# Reading an antibody's grip on a PPC domain

The target is a PPC domain-containing protein from Myxococcus, possibly a single domain of it. The binder is an antibody Fv, one heavy and one light chain, each numbered straight along the sequence shown. Both the poses and the verdicts on binding here are computed; nothing has been measured.

Target: MNVAGVFELGSDVDVLSFELEAGRTYVVSGGRTTIRILDPHGAQVPLPYEAGTGNQTFTAPSSGTYFAELKSQQPFLTRETAWSFSLREQ

Starting design: VH: EVQLVESGGGLVQPGGSLRLSCAASGFTLSDYDMHWVRQAPGKGLEWVAYIRPSRGSTSYADSVKGRFTISADTSKNTAYLQMNSLRAEDTAVYYCARMPAPTGIKKHRILDYWGQGTLVTVSS VL: DIQMTQSPSSLSASVGDRVTITCRASQSILNLLAWYQQKPGKAPKLLIYSAYRLESGVPSRFSGSRSGTDFTLTISSLQPEDFATYYCQQNFQVPPLTFGQGTKVEIK

This is the structural model for those sequences.
């Protein structure tokens, strides 16, 4: 799944949601955004970097709705900044 | 054009039963989650039940568990609410509404289209 | 379960007034909050999603904001068609859907 969007201001926050299955491993990457993954209970999911690629991975400990919280890497900018986000099963 | 049309409301005695229908058009029911939300006269909105037709998953408010059953017939593009053991406090306008499923989009988990509502009156 | 505390329960205002309605979540819900407008005898209608974003066709006098778990709907210059009841709804944990109690905006 690939999604693109825009931070209209550097302080904007975009939240995506998706259904994940317990025990499956997912690869997450983004352009011009920081990424936090939250589980169905709102707890932050650790996202270690995969060696050699810079992609982040995690294994879903439970099935349910997960969230990606996306924030600008440059929160002080007053102009639009495009972002990209990718989530796929490994 | 997206439309949701409720039917099946009416007057019923306590302990009675009614079946509400929510006929959907302009979209495929199995691509969305469907909700029933009720509003007692002069009161606020109260969530009642939900179904995810793609998985058959359901959930109910504590106030209706064991008495109400939500279902969907995807071949008829229609959701249903079977209401048994009705009580006076179930008196309300019942709305059906659709919810976009979580699919990696920003506009999600909101009720983007609502039906006109159908009145259920439970009185002795 | 997440509780949404909406205030005020009602207010009286004149055409042209700036109106502010607030909604507080009992826990963090990120920006996953929607605002609905309901006119008498009608179904609720989506105004704002993701705390800030206007639904298509909603006038620009409506705006939403967030500070932590406090969310605000603002009508910058009240119009005759804006006299209605407004509800917030959290969409972080669903099911259940959780609505605020509603705010009735009445003509002064």
């Amino acid at each position: 799944m690939n999604v693109a969007g825009v931070f209209e201001l550097g302080s904007d926050v975009d939240v995506l949601s998706f259904e994940l299955e317990a025990g499956r491993t997912y690869v997450v990457s983004g352009g011009r955004t920081t990424i936090r993954i939250l589980d169905p209970h709102g707890a932050q999911v650790p996202l270690p970097y995969e060696a050699g690629t810079g992609n982040q991975t995690f294994t879903a400990p439970s099935s349910g709705t997960y969230f990606a919280e996306l924030k600008s890497q440059q929160p002080f900018l007053t102009r639009e900044t495009a972002w990209s986000f990718s989530l796929r099963e490994q | 054009e997206v439309q949701l049309v409720e039917s099946g409301g009416g007057l019923v005695q306590p302990g009675g039963s009614l079946r509400l229908s929510c006929a959907a058009s302009g979209f495929t029911l199995s691509d969305y989650d469907m909700h029933w939300v009720r509003q007692a006269p002069g009161k606020g909105l109260e969530w009642v039940a939900y179904i995810r037709p793609s998985r058959g998953s359901t959930s109910y408010a504590d106030s209706v568990k064991g008495r109400f059953t939500i279902s969907a017939d995807t071949s008829k593009n229609t959701a249903y609410l079977q209401m048994n053991s009705l009580r006076a406090e179930d008196t309300a306008v019942y709305y059906c509404a659709r919810m976009p499923a979580p699919t990696g989009i920003k506009k999600h988990r909101i009720l983007d289209y609502w039906g006109q509502g159908t009145l259920v009156t439970v009185s002795s | 379960d997440i509780q949404m505390t909406q205030s005020p329960s009602s207010l009286s205002a004149s055409v042209g007034d700036r109106v502010t309605i607030t909604c507080r979540a009992s826990q963090s819900i990120l920006n996953l909050l929607a605002w609905y407008q309901q006119k008498p005898g009608k179904a609720p209608k989506l105004l704002i999603y993701s705390a800030y974003r206007l639904e298509s066709g909603v006038p620009s006098r409506f705006s939403g904001s967030r500070s932590g778990t406090d969310f605000t709907l603002t009508i910058s210059s009240l119009q005759p068609e804006d006299f209605a009841t407004y509800y917030c709804q959290q969409n972080f944990q669903v099911p259940p859907l959780t609505f605020g109690q509603g705010t009735k905006v009445e003509i002064k």

How does this design sit? Mostly on the target strand running from D14 to E19, with neighbors such as T65 and F67. On the light chain, L30 and L32 pack on V15 and F67, and L30 also reaches L38. N31 hydrogen-bonds to the backbone of V13, R53 forms salt bridges with E8 and D14, and F92 covers H41, G42 and F67. On the heavy chain, CDR-H3 does the work: P102 packs on E19, G104 pairs backbone to backbone with S17, K106 forms a salt bridge with D14, H108 bonds to V15 and S17, and R109 bonds to T65.

This design is the first template. A set of replacements enters the template only if it is predicted to bind better.

## The light-chain loops around V15 and F67

Trial 1. Light L32 in CDR-L1 packs on V15 and F67; light F92 in CDR-L3 packs on H41, G42 and F67. Should we expect light L32F/F92S to leave binding intact, or change it?

Prediction: change it, much for the worse. The model finds no trustworthy placement for either new side chain. A likely reason is that serine, small and polar, cannot replace the nonpolar surface of F92.

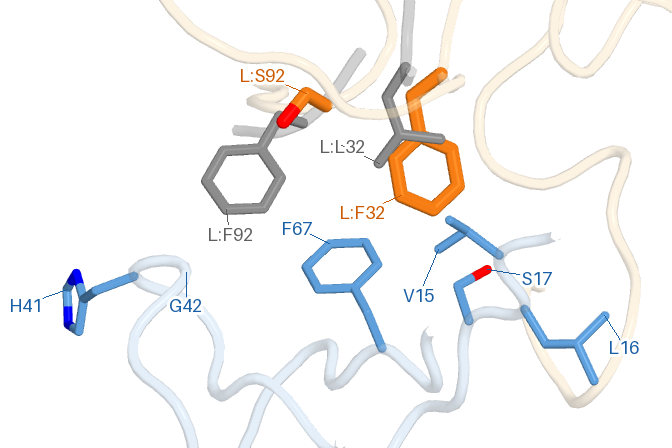
Close-up of light L32F/F92S near target V15, F67 and H41, with the old side chains gray, the new ones orange and the target's residues blue. Only one of the repeated predictions is pictured each time, with dashes for its possible hydrogen bonds; the text goes by what most predictions agree on, which may be fewer bonds.

Trial 2. Heavy I105 in CDR-H3 only grazes V15 and L16, light N31 bonds to the V13 backbone, and light L32 packs as before. How would you classify heavy I105L with light N31T/L32F: enhancing, neutral or detrimental?

Prediction: detrimental, strongly so. No reliable pose emerges. Threonine is shorter than asparagine and may not reach V13, though three changes together leave the blame unassigned.

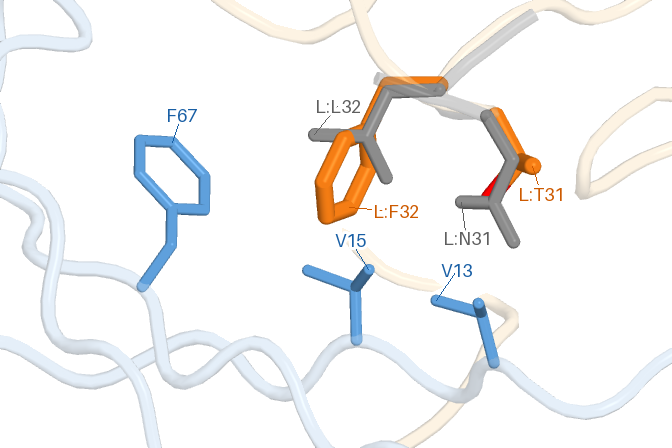
Close-up of light N31T/L32F with target V13, V15 and F67.

Trial 3. Heavy K106 packs on D14 and forms a salt bridge with it, light N31 holds the V13 backbone, and light Q93 in CDR-L3 lightly brushes P40 and H41. Would heavy K106R with light N31Q/Q93H give a better binder than the template?

Prediction: no, a worse one. The new contacts cannot be read with confidence. Arginine keeps lysine's positive charge, so lost charge at 106 is not the explanation, and nothing here singles out a culprit.

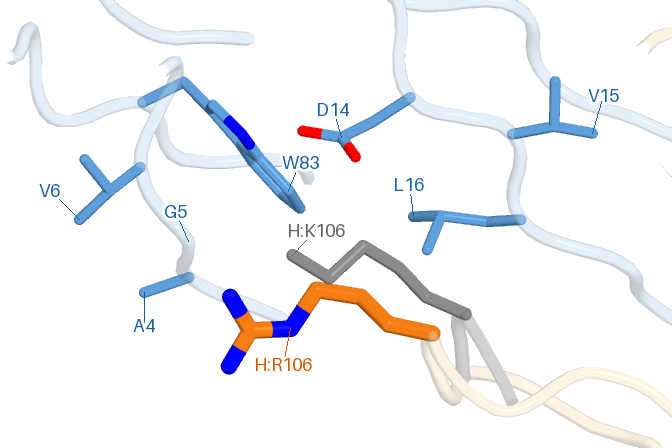
Close-up of heavy K106R near target D14, V15 and L16.

Trial 4. Heavy G104 pairs backbone to backbone with S17, while light L32 and F92 pack on the nonpolar patch around F67. Does heavy G104A with light L32G/F92L leave binding intact, or change it?

Prediction: change it, far for the worse. The modelled pose is again unreliable. Glycine has no side chain to lay on V15 and F67, which probably costs something, but the three effects cannot be separated.

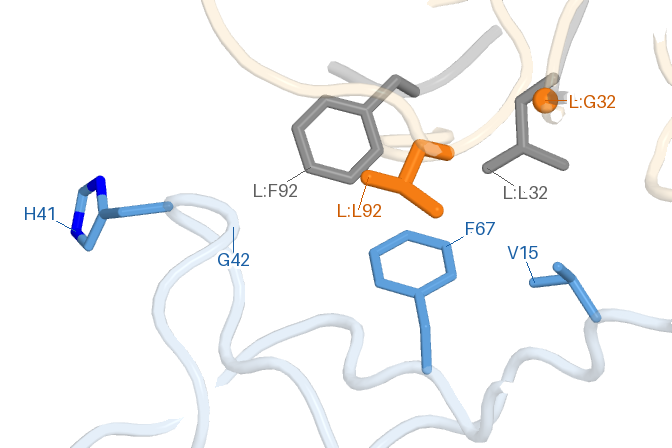
Close-up of light L32G/F92L with target V15, G42 and F67.

Trial 5. Light L30 packs on V15, L38 and F67. Now only that residue changes. Is light L30W enhancing, neutral or detrimental?

Prediction: detrimental, by a large margin. Here the verdict belongs to one residue. No dependable pose is found, and the likely reason is size: tryptophan is far bulkier than the leucine it replaces.

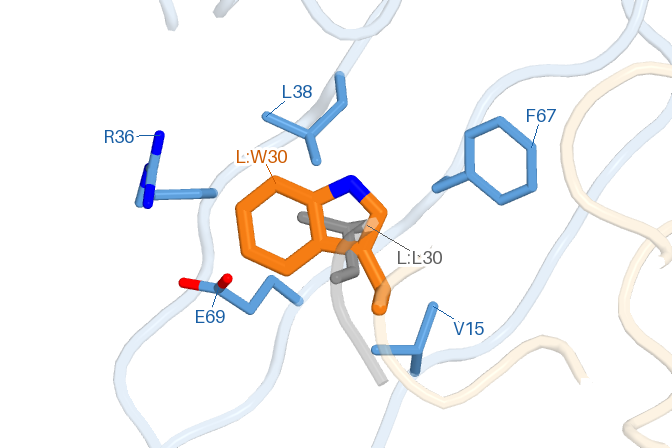
Close-up of light L30W with target V15, L38 and F67.

## Both chains along the strand from D14 to E19

Trial 6. Heavy I105 makes only slight contact with V15 and L16. Would heavy I105H alone give a better binder?

Prediction: no, an equivalent one, so the template stays. H105 holds no lasting contact with the target. Since the isoleucine was hardly engaged in this pose, there was probably little to lose.

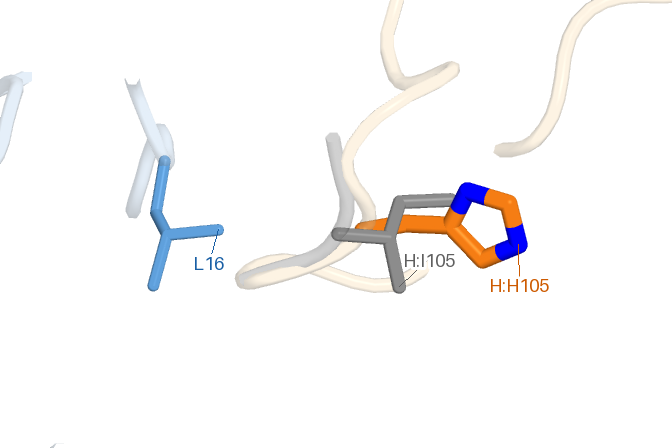
Close-up of heavy I105H near target L16.

Trial 7. Heavy R52 in CDR-H2 skims E19, light L30 packs on V15, L38 and F67, and light R53 in CDR-L2 forms salt bridges with E8 and D14. Should we expect heavy R52K with light L30K/R53L to leave binding intact, or change it?

Prediction: change it, greatly for the worse. The pose cannot be trusted. Leucine at 53 carries no charge to answer E8 and D14, a plausible part of the loss.

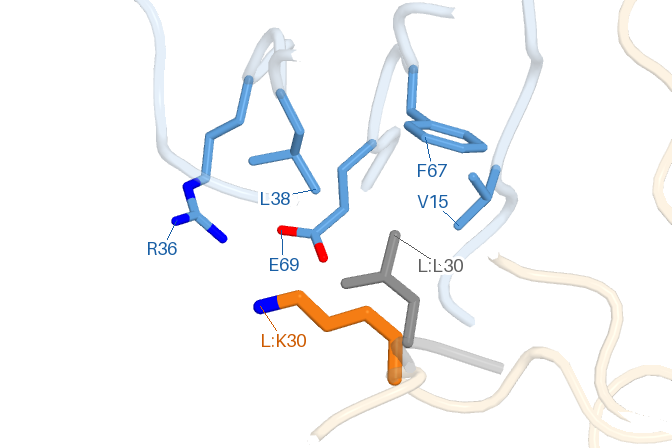
Close-up of light L30K with target V15, L38 and F67.

Trial 8. Heavy G104 has its backbone bond to S17, and I105 beside it touches V15 and L16 lightly. Classify heavy G104D/I105A: enhancing, neutral or detrimental?

Prediction: detrimental. The new contacts stay unresolved. Aspartate may be unwelcome because it brings negative charge to a surface that already holds D14 and E19.

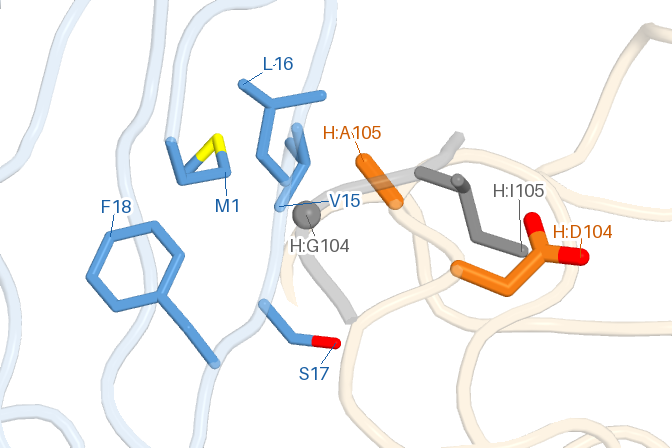
Close-up of heavy G104D/I105A, laid onto the earlier design's pose, near target L16, S17 and F18.

Trial 9. Heavy R52 brushes E19 and G104 bonds to S17 through its backbone. Would heavy R52Y/G104L give a better binder?

Prediction: no, a worse one. Y52 finds no stable partner on the target, and L104 merely grazes S17 with the backbone bond gone. A side chain where glycine had none may keep the two backbones apart.

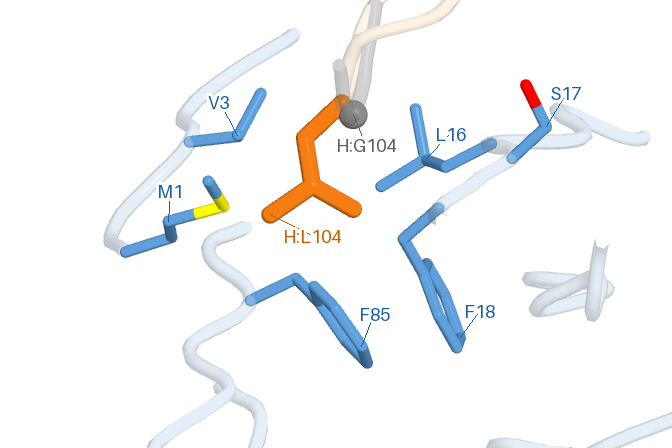
Close-up of heavy G104L near target L16, S17 and F18.

Trial 10. The same glycine is changed again, alongside light Q93, which lightly touches P40 and H41. Does heavy G104I with light Q93Y leave binding intact, or change it?

Prediction: change it, much for the worse. No convincing pose appears. Added bulk at 104 is again a reasonable suspicion, though Q93Y shares the trial.

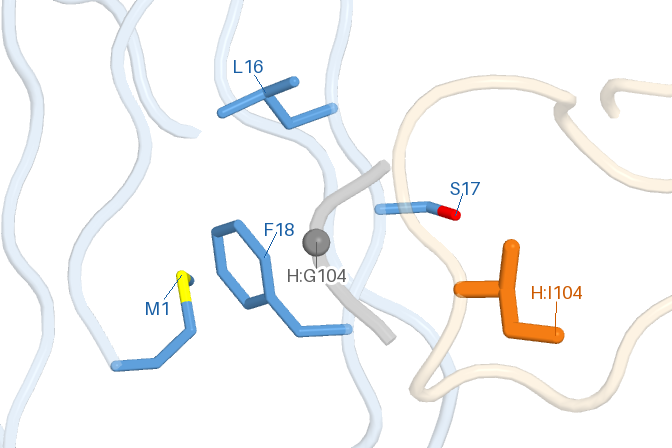
Close-up of heavy G104I, laid onto the earlier design's pose, near target L16, S17 and F18.

Trial 11. Heavy G104 bonds to S17, heavy R109 bonds to and packs on T65, and light L30 packs on V15, L38 and F67. Is heavy G104Y/R109Y with light L30M enhancing, neutral or detrimental?

Prediction: detrimental, severely. The model commits to no clear arrangement. Tyrosine is a large addition at a glycine position, which may be one cause among three candidates.

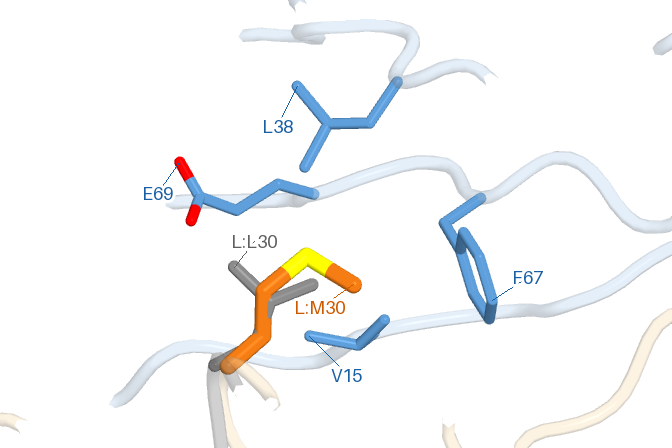
Close-up of light L30M with target V15, L38 and F67.

Trial 12. Light N31 bonds to the V13 backbone, F92 packs on H41, G42 and F67, and Q93 has its slight touch on P40 and H41. Would light N31K/F92R/Q93E give a better binder?

Prediction: no, a far worse one. The new side chains have no reliable placement. Arginine at 92 probably sits poorly against nonpolar F67, but all three replacements alter charge at once.

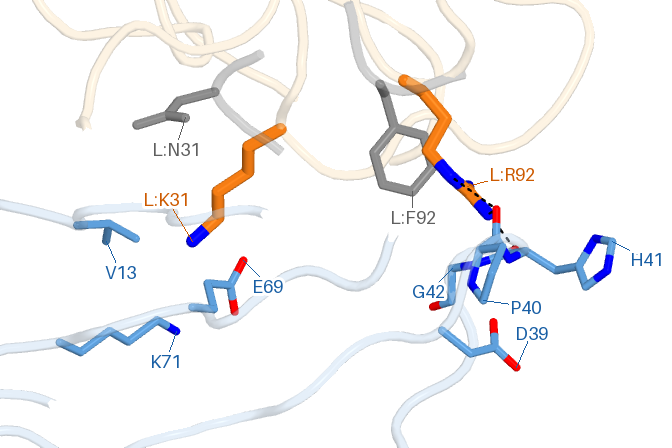
Close-up of light N31K/F92R near target V13, H41 and G42.

Trial 13. Heavy K106, with its salt bridge to D14, changes alone. Should we expect heavy K106V to leave binding intact, or change it?

Prediction: change it, far for the better. K106V enters the template. V106 now pairs backbone to backbone with S17. Elsewhere on the heavy chain, R55 gains a salt bridge with E19, P102 a backbone bond with E19, and I105 packing on M1, while R109 lets go of T65. The likely reason is that a small, uncharged side chain suits this spot, so the loop can settle more closely on the strand.

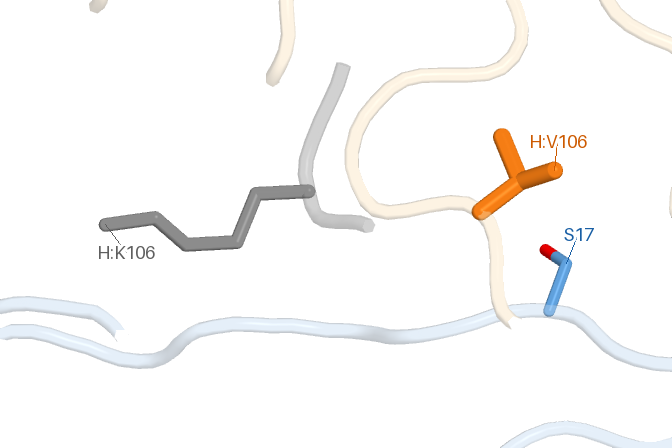
Close-up of heavy K106V near target S17, with the old binder laid onto the new pose.

## The E19 side and the supporting loop positions

Trial 14. In the new template, heavy R55 in CDR-H2 forms a salt bridge with E19. Heavy P102 packs on S17, F18, E19 and T65 and bonds to E19 through its backbone; light F92 packs on G42 and F67. Classify heavy R55T/P102A with light F92Y: enhancing, neutral or detrimental?

Prediction: detrimental, to a large degree. The pose is no longer dependable. Threonine has no charge to offer E19, which may contribute.

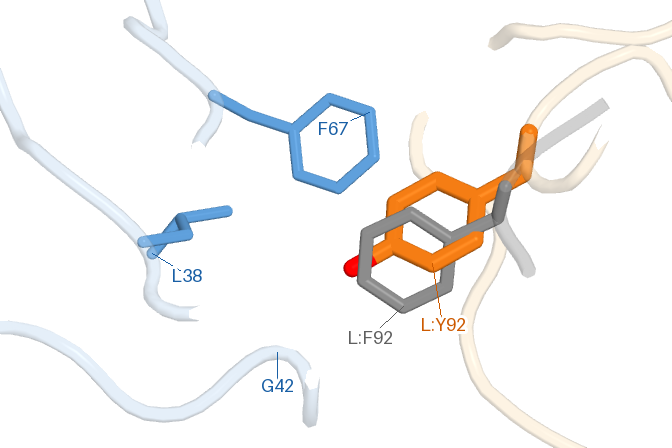
Close-up of light F92Y with target L38, G42 and F67.

Trial 15. Heavy V106 bonds to S17 through its backbone, light N31 bonds to the V13 backbone, and light E55 in CDR-L2 has no stable contact. Would heavy V106R with light N31Q/E55Q give a better binder?

Prediction: no, a far worse one. Yet R106 keeps the S17 bond, and Q31 keeps V13 while packing on V13 and V15. What disappears is elsewhere: the salt bridges of heavy R52 and R55 with E19, and P102's packing on S17. Those lost charge pairs probably matter.

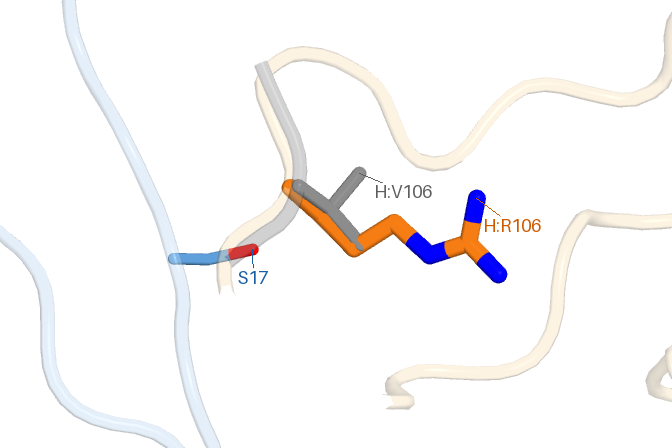
Close-up of heavy V106R near target S17.

Trial 16. Heavy S57 in CDR-H2, and M99 and I110 in CDR-H3, all lack a stable contact with the target. Does heavy S57R/M99G/I110A leave binding intact, or change it?

Prediction: change it, for the better. All three join the template. R57 just reaches E19; G99 and A110 still touch nothing consistently. Heavy R109 now bonds to and packs on S17, and light N31 packs on V15, while R55 loses its salt bridge and P102 its packing on S17 and F18. R57 adds positive charge near acidic E19, a possible help, but the trial cannot divide the credit.

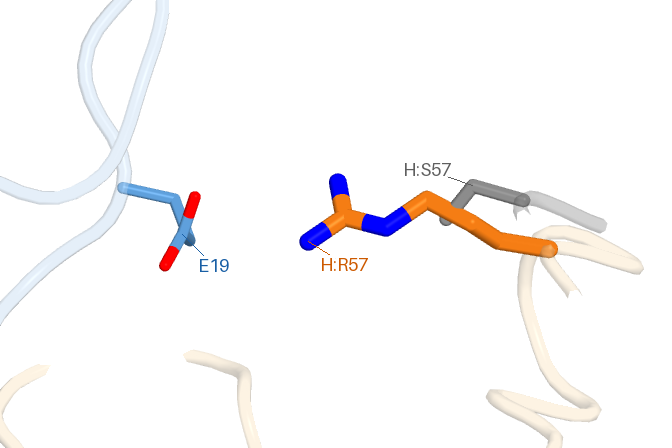
Close-up of heavy S57R near target E19.

Trial 17. Heavy T103 and L111, both in CDR-H3, have no stable target contact. Is heavy T103V/L111I enhancing, neutral or detrimental?

Prediction: enhancing, and both enter the template. Neither new residue touches the target consistently, and no other contact changes. The contacts therefore do not explain the gain.

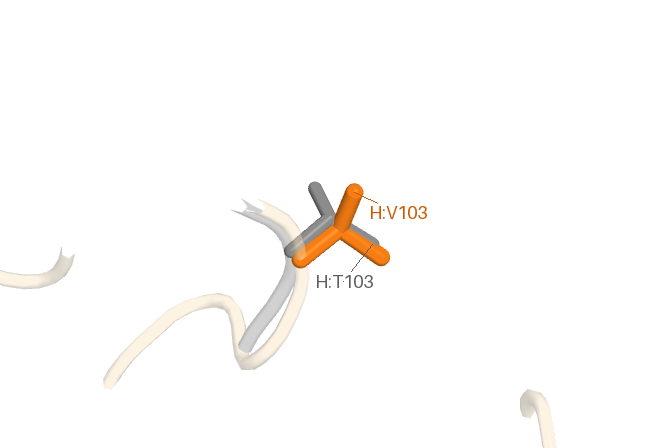
Close-up of heavy T103V, where no target residue is close enough to be drawn.

Trial 18. Heavy R55 now only skims E21 and P102 only skims E19, while light N31 bonds to the V13 backbone and packs on V15. Would heavy R55K/P102R with light N31S give a better binder?

Prediction: no, a far worse one, and the template stands. K55 has no stable contact, R102 still just grazes E19, and S31 loses the V13 bond, keeping a faint touch on V15. Light L30 also stops packing on V15 and Y52 on D12, though F92 gains H41. Serine is shorter than asparagine, which may explain the lost bond.

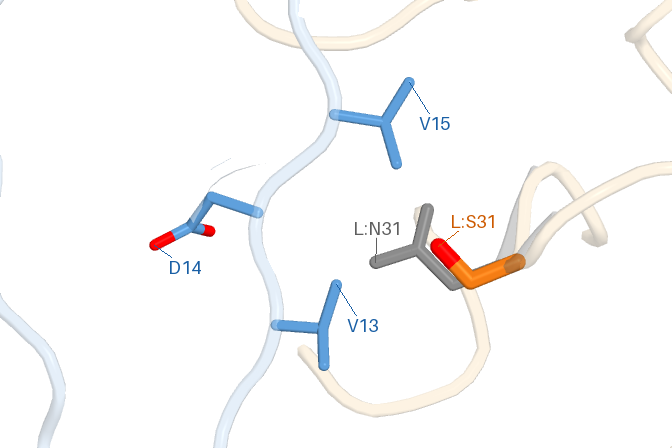
Close-up of light N31S near target V13, D14 and V15.

## The whole interface

The best design overall is the template after trial 17. It differs from the start by heavy S57R/M99G/T103V/K106V/I110A/L111I, and it is predicted to bind far better than the start.

Final design: VH: EVQLVESGGGLVQPGGSLRLSCAASGFTLSDYDMHWVRQAPGKGLEWVAYIRPSRGRTSYADSVKGRFTISADTSKNTAYLQMNSLRAEDTAVYYCARGPAPVGIVKHRAIDYWGQGTLVTVSS VL: DIQMTQSPSSLSASVGDRVTITCRASQSILNLLAWYQQKPGKAPKLLIYSAYRLESGVPSRFSGSRSGTDFTLTISSLQPEDFATYYCQQNFQVPPLTFGQGTKVEIK

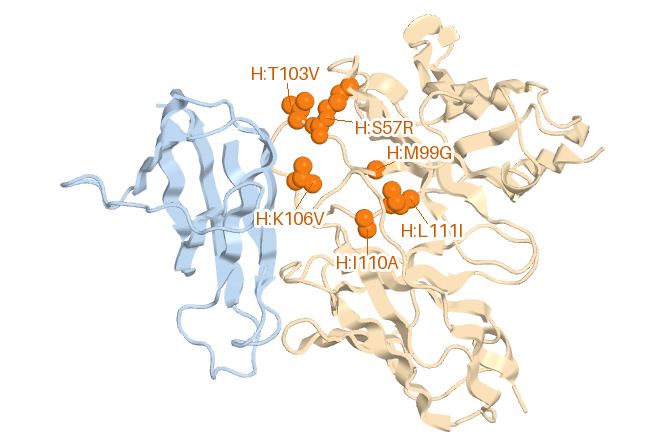
The whole final complex, with the target pale blue, the binder pale orange, and the side chains that differ from the start shown as orange spheres.

What does this target want from a binder? On the light chain, the predictions favor nonpolar side chains of the right size over V15, L38 and F67. Leucine at 30 has the firmest support, since tryptophan fails there alone. Leucine at 32 and phenylalanine at 92 are also worth keeping, although their replacements were only tried in company. Asparagine at 31 serves the V13 backbone. Arginine at 53 answers E8 and D14, a role questioned only in a group.

On the heavy chain, the clearest lesson is position 106: small, nonpolar valine is favored over lysine, with a backbone bond to S17. Glycine at 104 looks safest, since every replacement there came in a losing group. I105 now packs on M1, V3, L16, F18 and F85, so a nonpolar residue seems sensible; histidine was neutral only in the earlier pose. K107 packs on V3 and L16 and bonds to the A4 backbone, R109 bonds to S17, and R52 forms a salt bridge with E19, so positive charge suits those places.

What is best avoided? Oversized side chains at light 30, charge set against the F67 patch, and a long charged residue at heavy 106, the last two with some doubt because other changes came along. And positions that touch nothing still deserve attention: the predictions reward some changes there without showing why.